# Shaping a nanobody against the nucleosidase MtnN

A phenylalanine sits beside a tyrosine on a helix of our target, forming an aromatic patch on a lysine-rich surface. The target is 5'-methylthioadenosine/S-adenosylhomocysteine nucleosidase (MtnN) from Buchnera aphidicola subsp. Baizongia pistaciae.

Target sequence: MKKEIKKNYRIGIIAALQQEVQILFNKLKNYKINKISNITFYIGNIHNIHVVLAKSGVGKVFSGITCALLLQKYKVKFIINIGSAGSLNKNLKPGSIIIPTNVCYHDVNLTAFGYSIGQIKNCPKTFLSNTLMLKLTEKYLFENKIKYQKKLMISGDIFIDTCEKKSLLKKRFPKAIAVDMEAAAIAHVCYQFNIPILIIKSISDSSDINAADNFKYFINLASKNSSLVTINVLQTLFKNTKNILFDNNNRC

Starting nanobody: EVQLLESGGGEVQPGGSLRLSCAASGFTFSSYWISWYRQAPGKQREWVSTITSGGSTNYAESVKGRFTISRDNAKNTLYLQMSSLRAEDTAVYYCATHYDLYSGSYEEFDYWGQGTLVTVKP

Predicted structure:
């Protein structure tokens, strides 16, 4: 019975770049490849869990379109966003693990209309990650003595590569520990469709003058780390899944 | 219990050379990617060089061709051979580890050593 329920659920996994999806793709069994426009979908199984893996491309629009297709065309019931992020916190080095509790945009400003910085009209201040999946992920990380942080992450269509940009973001979002270009858009789509999301990122750079060089050198390390955590979360989910995990309405 | 101890800093003339060491203890050194970073007075800490668990090396453009990173896994020690030193290389130099979960580095630590000062006289 639990095995049949797990068999009927699909998990969508999104990352922007090939390096960020490659390790999970190598783990897919009995897979098919489907392309829609410039977006590639890999449909198969990891640890007997039905998975649709998507390489979205960089930024809010690409990741938003990819997420909507996962939800509507492939009928996935849970989204995992993986990949790399820039650090906003000196305690986070390349390779560090982040499982954000919540995300928001850093390039949205509707404060002239009474909203908080980063808040979209008719949306919560931040989009929440699924609480039960966060706890399962934390259990795995704790049992394996893997250090991680869980705080706010922010997203926007800007690669943060100067001290000025970094300082401005830290002033506007003092709770944010990391920045990427996809997570808030994906979480936003999940919010609109009442679909739970988990975000697993690894640091590739420090969002400073050296960010582009660090990204080039550390993207493979960040991709390996985020992928390994994701593979083990899927395995933990398979062992410990209860029906309520996929029906959780943990909206912000 | 986990320790990273930098040494080998000092004063040098422009064009001179120094060899920095980072002694590691309390973890399986050979399983980690390890980097050198530096911080000049009044500036942000910046990445200098990385050596992977497999021995592959990468360098910041500002030091490429002048600095050589290496490791001795038998001695649990990371090295930075610096040559053709310039005034802009003046900084406190730190070693730091990176998670590599595929290499079994489950005891990842967010450690910075206390650093070793390199001063290139003007």
């Amino acid at each position: 019975m639990k095995k049949e329920i797990k068999k009927n659920y699909r998990i969508g996994i999104i990352a922007a770049l090939q390096q960020e999806v490659q390790i999970l793709f190598n783990k897919l069994k009995n897979y098919k490849i489907n392309k829609i426009s410039n977006i590639t979908f890999y449909i198969g199984n990891i640890h007997n869990i039905h998975v649709v893996l998507a390489k979205s491309g960089v930024g809010k629009v690409f990741s938003g379109i990819t997420c909507a297709l996962l939800l509507q065309k492939y009928k996935v019931k849970f989204i995992i966003n993986i990949g790399s992020a820039g650090s906003l916190n000196k305690n986070l080095k390349p390779g560090s693990i982040i499982i954000p509790t919540n995300v928001c945009y850093h390039d949205v400003n509707l404060t002239a209309f009474g909203y908080s910085i980063g808040q979209i009209k008719n949306c919560p201040k931040t989009f929440l990650s699924n609480t039960l999946m966060l706890k399962l992920t934390e259990k795995y990380l704790f049992e394996n003595k893997i250090k991680y942080q869980k705080k706010l992450m922010i997203s926007g269509d800007i690669f943060i590569d100067t001290c000025e940009k970094k300082s401005l973001l830290k002033k506007r979002f003092p709770k944010a520990i990391a920045v990427d270009m996809e997570a808030a858009a994906i979480a936003h789509v999940c919010y609109q469709f009442n679909i739970p999301i988990l975000i697993i990122k690894s640091i590739s750079d420090s969002s400073d003058i050296n960010a582009a060089d660090n990204f080039k050198y550390f993207i493979n390390l960040a991709s390996k780390n985020s992928s390994l955590v994701t593979i083990n979360v899927l395995q933990t989910l398979f062992k410990n899944t209860k029906n309520i995990l996929f029906d959780n309405n943990n909206r912000c | 219990e986990v320790q990273l101890l930098e040494s080998g800093g000092g004063e040098v003339q422009p064009g001179g050379s120094l060899r920095l060491s980072c002694a590691a203890s309390g973890f399986t050194f050979s399983s980690y990617w390890i980097s050198w970073y530096r911080q000049a007075p009044g500036k942000q800490r910046e990445w200098v060089s990385t050596i992977t668990s497999g021995g592959s090396t990468n360098y910041a453009e500002s030091v490429k061709g002048r600095f050589t990173i290496s490791r001795d896994n038998a001695k649990n020690t990371l090295y930075l051979q610096m040559s053709s030193l310039r005034a802009e290389d003046t900084a406190v130099y730190y070693c730091a580890t990176h998670y590599d979960l595929y290499s079994g580095s489950y005891e990842e630590f967010d450690y910075w050593g206390q650093g070793t000062l390199v001063t290139v006289k003007p």

All structures and binding outcomes here are computed predictions, not measurements. Each round mutates the best binder so far, called the reference. Numbering is sequential along each chain.

## Round 1: Thr52Tyr, Asp100Thr, Glu107Asp

Once Thr52Tyr in CDR2 and Asp100Thr and Glu107Asp in CDR3 are introduced, the nanobody becomes a weaker predicted binder. Neither it nor the starting design docks convincingly, so contacts cannot explain the difference. The start remains the reference.

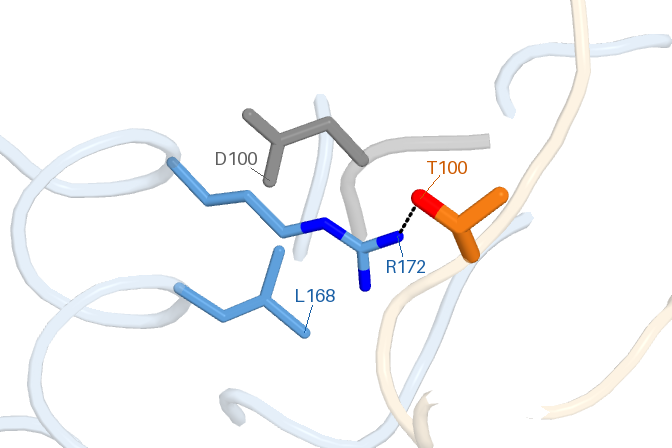
Asp100Thr, with the old binder laid onto the new pose, shows the old side chain in gray, the new in orange, and target Leu168 and Arg172 in blue. Each close-up shows one of several predicted models, with close polar atoms joined by dashes; the text goes by what most predictions agree on, which may be fewer bonds.

## Round 2: Thr97Tyr, Glu107Tyr, Glu108Tyr, Asp110His

Introducing these CDR3 mutations decreases predicted affinity. The loop becomes less acidic and more aromatic, but there is still no reliable pose to interpret. We keep the start.

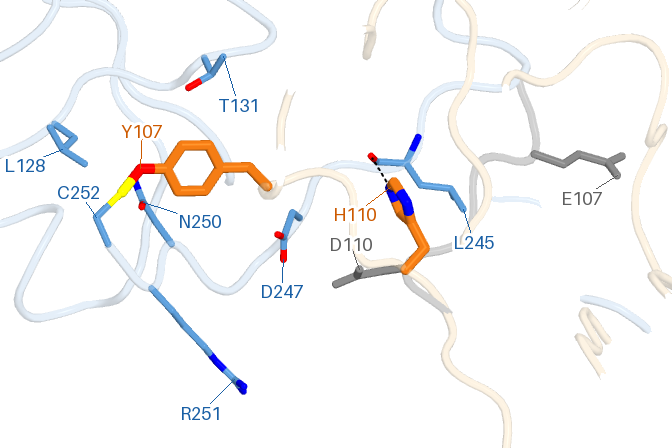
Glu107Tyr and Asp110His, old binder overlaid on the new pose, with target Leu128, Thr131, Asp247 and Arg251.

## Round 3: Trp33Tyr, Ile34Met, Tyr102Ser, Ser105Glu, Glu107Tyr

This set earns a flag for a large predicted affinity gain, and becomes the reference.

A credible pose now appears. In CDR1, Tyr33 rests against target Phe218 and Leu221, a hydrophobic surface suited to a ring. In CDR3, Ser102 hydrogen-bonds to target Lys224, while Tyr107 only grazes target Lys145. Binder Met34 and Glu105 make no lasting contact. Smaller side chains at 33 and 102 may let the binder settle, though no mutation is isolated.

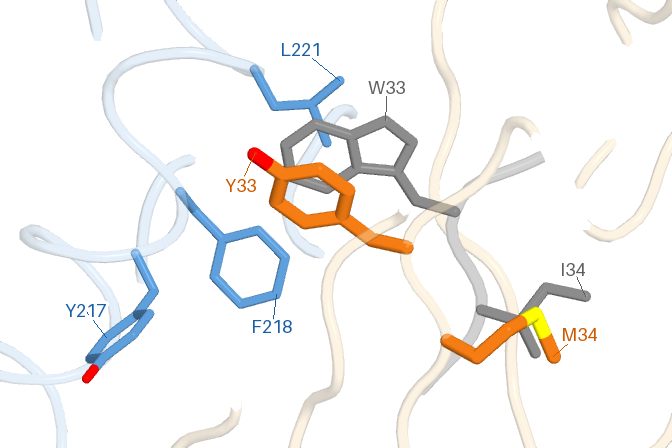
Trp33Tyr and Ile34Met with target Tyr217, Phe218 and Leu221.

## Round 4: Thr50Val, Thr52Tyr, Glu108Asp

Once these mutations are introduced, predicted binding becomes far weaker, and the reference stays. Previously, Thr50 in CDR2 touched target Phe218, Glu108 touched target Lys147, and Thr52 had no steady partner. Now the whole pose is uncertain. A bulky ring at 52 may crowd the interface, but any of the changes could contribute.

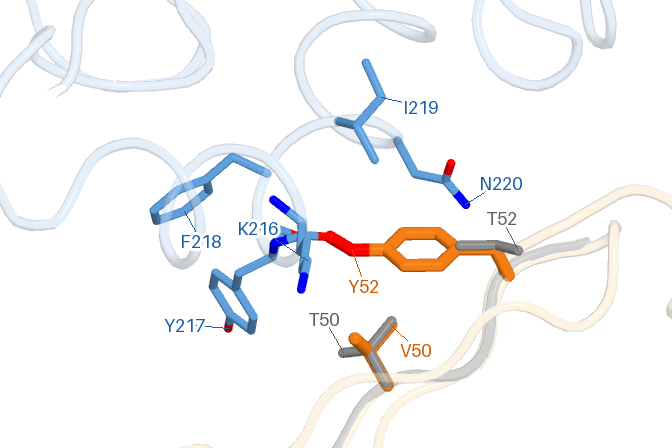
Thr52Tyr and Thr50Val, old binder overlaid on the new pose, with target Lys216 through Asn220.

## Round 5: Thr52Ser, Tyr106Val, Phe109Tyr

Introducing this trio leaves predicted affinity about unchanged, so it is not kept.

Ser52 gains a backbone hydrogen bond to target Tyr217. In CDR3, Tyr109 retains the backbone bond to target Lys93, adds packing and hydrogen-bonds to target Gln149, while position 106 stays disengaged. Elsewhere, binder Thr57 and Asn58 lose bonds to target Tyr217 and Asp213, respectively, so gains and losses may cancel.

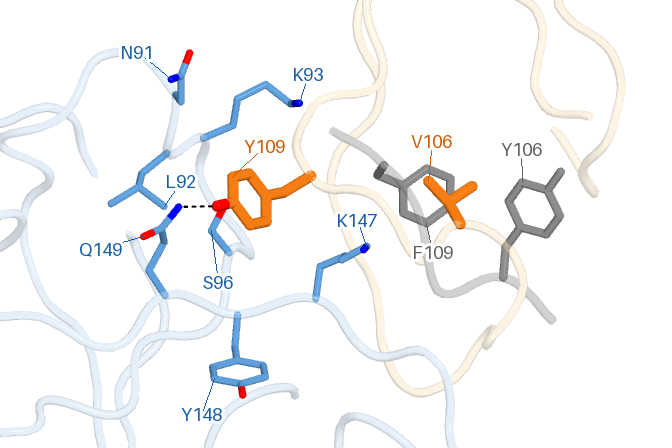
Phe109Tyr and Tyr106Val with target Lys93, Ser96, Lys147 and Gln149.

## Round 6: Thr97Tyr, Asp100Thr

The flag on this CDR3 pair is a large predicted affinity loss, and we discard it.

In the reference, Thr97 makes a backbone hydrogen bond to target Lys93, while Asp100 lies against target Leu221 and forms a salt bridge with target Lys224. The mutant cannot be placed reliably. Lost charge pairing, added bulk at 97, or both could be responsible.

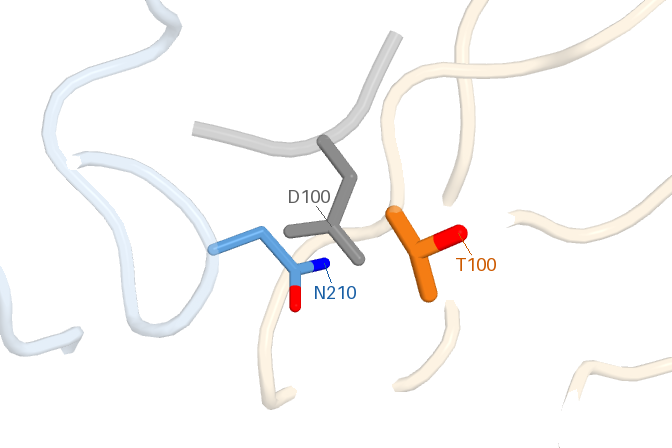
Asp100Thr, old binder overlaid on the new pose, with target Asn210.

## Round 7: Ala96Thr

Once Ala96Thr is introduced, the nanobody becomes a slightly tighter predicted binder and the new reference.

At the base of CDR3, alanine only brushed target Lys93, whereas threonine, with its hydroxyl, hydrogen-bonds to it. The gain may be small because binder Asn58 and Lys64 lose their links to target Asp213.

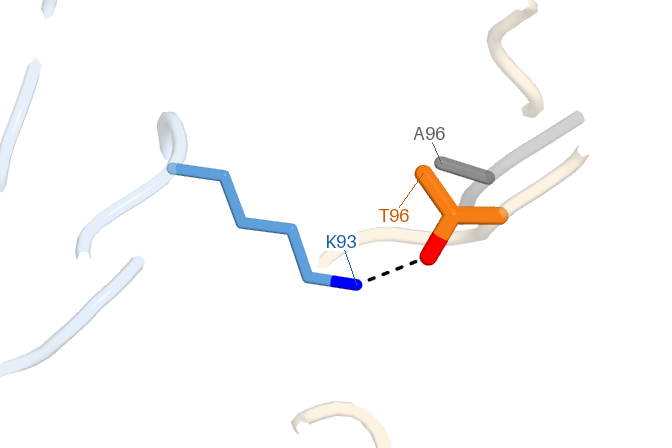
Ala96Thr with target Lys93.

## Round 8: Tyr33Leu, Ser102Glu

Introducing Tyr33Leu and Ser102Glu lowers predicted affinity, so neither is kept.

Leu33 still reaches target Leu221 but loses the tyrosine's contact with target Phe218. Glu102 replaces serine's hydrogen bond to target Lys224 with a salt bridge. Lost aromatic packing plausibly outweighs the new charge pair, although glutamate could carry its own cost.

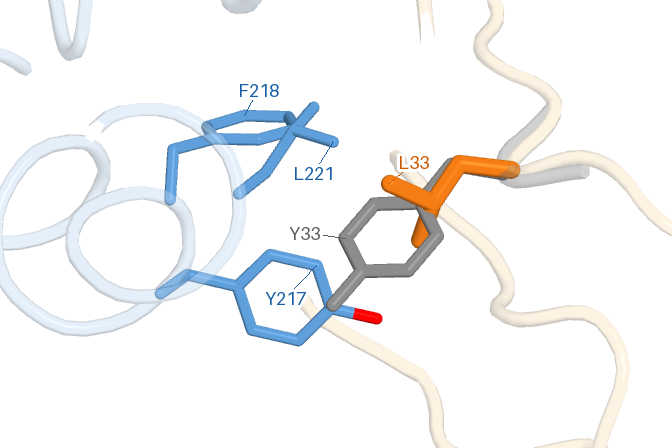
Tyr33Leu with target Tyr217, Phe218 and Leu221.

## Round 9: Thr50Val, Tyr106Val, Phe109Tyr

These mutations are flagged as roughly neutral for predicted affinity, and the reference holds.

Val50 keeps target Phe218 but loses target Tyr217, and Val106 gives up the tyrosine's packing against target Asn144 and Ile146. Tyr109 may compensate by hydrogen-bonding to the target backbone at Lys147 and Tyr148.

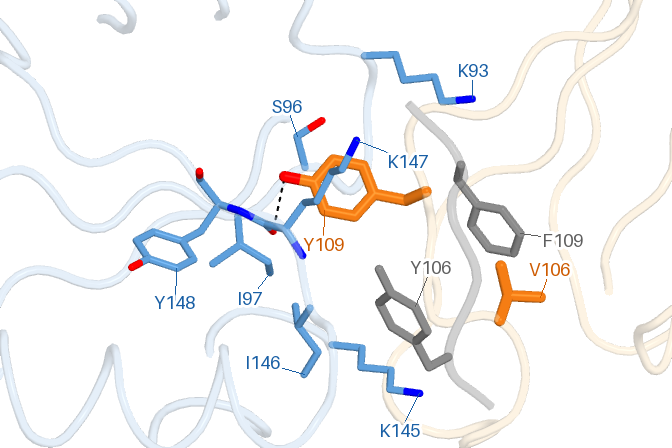
Phe109Tyr and Tyr106Val with target Lys93, Ser96 and Lys145 through Tyr148.

## Round 10: Thr50Val, Glu108Asp

Once this pair is introduced, predicted binding is neither tighter nor weaker, and the reference stays.

The shorter Asp108 preserves glutamate's salt bridge to target Lys147, and Val50 again keeps only target Phe218. Their tolerance here points to Thr52Tyr as the likely problem in round 4, though the reference has since changed slightly.

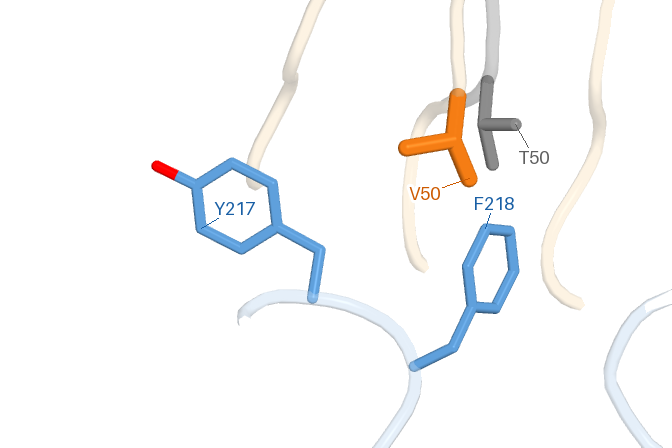
Thr50Val with target Tyr217 and Phe218.

## Round 11: Thr52Ser, Thr97Ser, Tyr106Val, Phe109Tyr

Introducing these mutations increases predicted affinity, and all are carried forward.

Ser52 exchanges packing on target Tyr217 for a backbone hydrogen bond. Ser97 and Tyr109 preserve backbone bonds to target Lys93, and Tyr109 also bonds to the backbone of target Lys147. Position 106 shifts to target Lys145, and binder Leu101 gains target Val229.

This design differs from that of round 5 only by Thr96 and Ser97. Those neighbours may help CDR3 settle, but the unchanged contact at 97 offers no explanation.

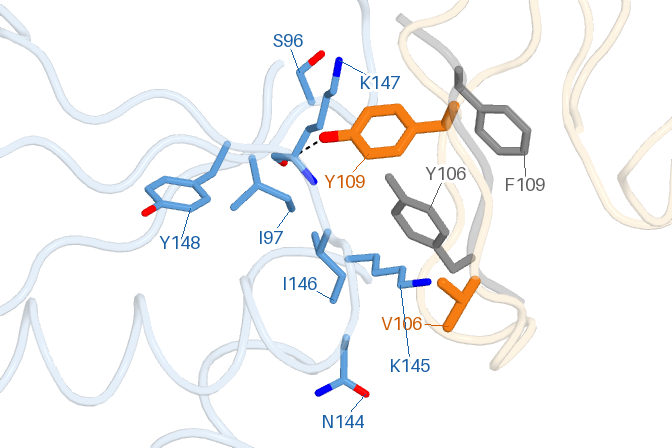
Tyr106Val and Phe109Tyr with target Ser96, Ile97 and Asn144 through Tyr148.

## Round 12: Thr50Val

Thr50Val is flagged as making little predicted difference, and is not kept. Valine resembles threonine in shape and likewise lies against target Tyr217 and Phe218, suggesting that the hydroxyl is dispensable. Binder Asp110 loses its salt bridge to target Lys147 without evident net cost.

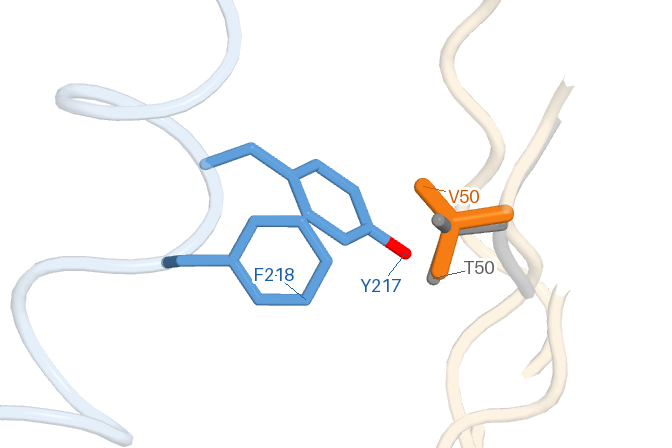
Thr50Val beside target Tyr217 and Phe218.

## Round 13: Ser103Thr, Glu108Asp

Once these CDR3 mutations are introduced, predicted binding becomes slightly tighter, giving a new reference.

Position 103 has no stable contact before or after. Asp108 keeps the salt bridge to target Lys147 but loses glutamate's packing. A new hydrogen bond from binder Asn58 to target Asn214 may help, since the local contacts do not explain the gain.

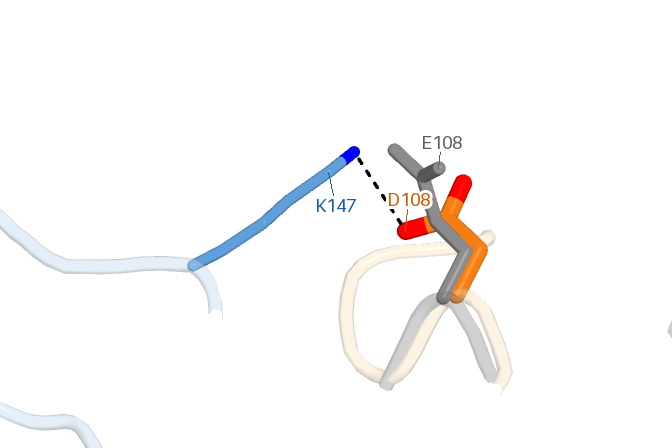
Glu108Asp with target Lys147.

## Round 14: Thr50Val, Ser56Thr

Introducing this CDR2 pair leaves predicted affinity essentially unchanged, and the reference stands. Val50 retains threonine's aromatic partners. Thr56 keeps serine's backbone bond to target Tyr217 and adds packing there, perhaps offset by binder Asn58 losing its bond to target Asn214.

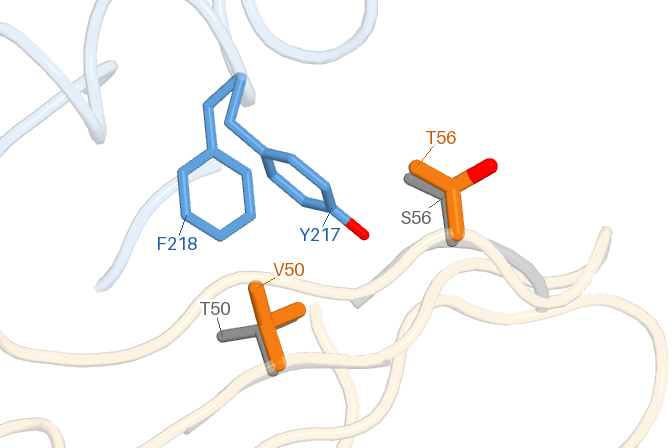
Thr50Val and Ser56Thr with target Tyr217 and Phe218.

## What this target wants

The best design comes from round 13 and is predicted to bind far better than the start. It combines the mutations of rounds 3, 7, 11 and 13.

Final sequence: EVQLLESGGGEVQPGGSLRLSCAASGFTFSSYYMSWYRQAPGKQREWVSTISSGGSTNYAESVKGRFTISRDNAKNTLYLQMSSLRAEDTAVYYCTSHYDLSTGEVYDYDYWGQGTLVTVKP

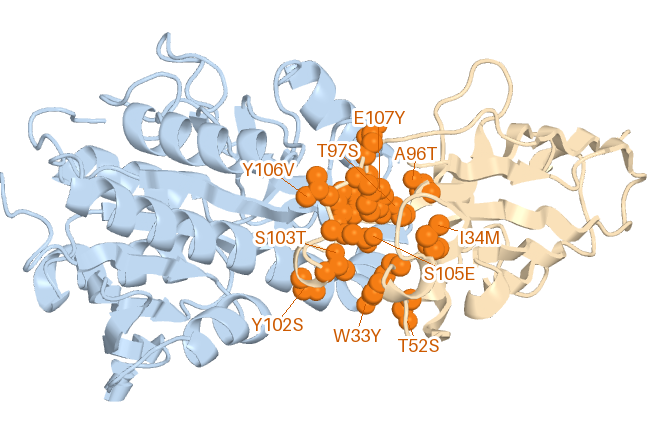
The final complex, with the target pale blue, the binder pale orange and side chains that differ from the start as orange spheres.

The predictions favor an aromatic residue at binder position 33 against target Tyr217, Phe218 and Leu221. Compact CDR2 residues complete this patch: threonine or valine at 50, and serine or threonine at 52 and 56.

In CDR3, they favor polar partners for the target's lysines. Binder Thr96 and the backbone at 97 and 109 engage target Lys93, binder Asp100 and Ser102 meet target Lys224, and either acid at 108 pairs with target Lys147. Binder Tyr99 and Leu101, never varied, add hydrophobic packing around target Ile146.

The predictions argue against tyrosine at binder positions 52 and 97, removing the charge at 100, and combining Leu33 with Glu102. Each warning comes from grouped mutations, so individual blame remains an inference.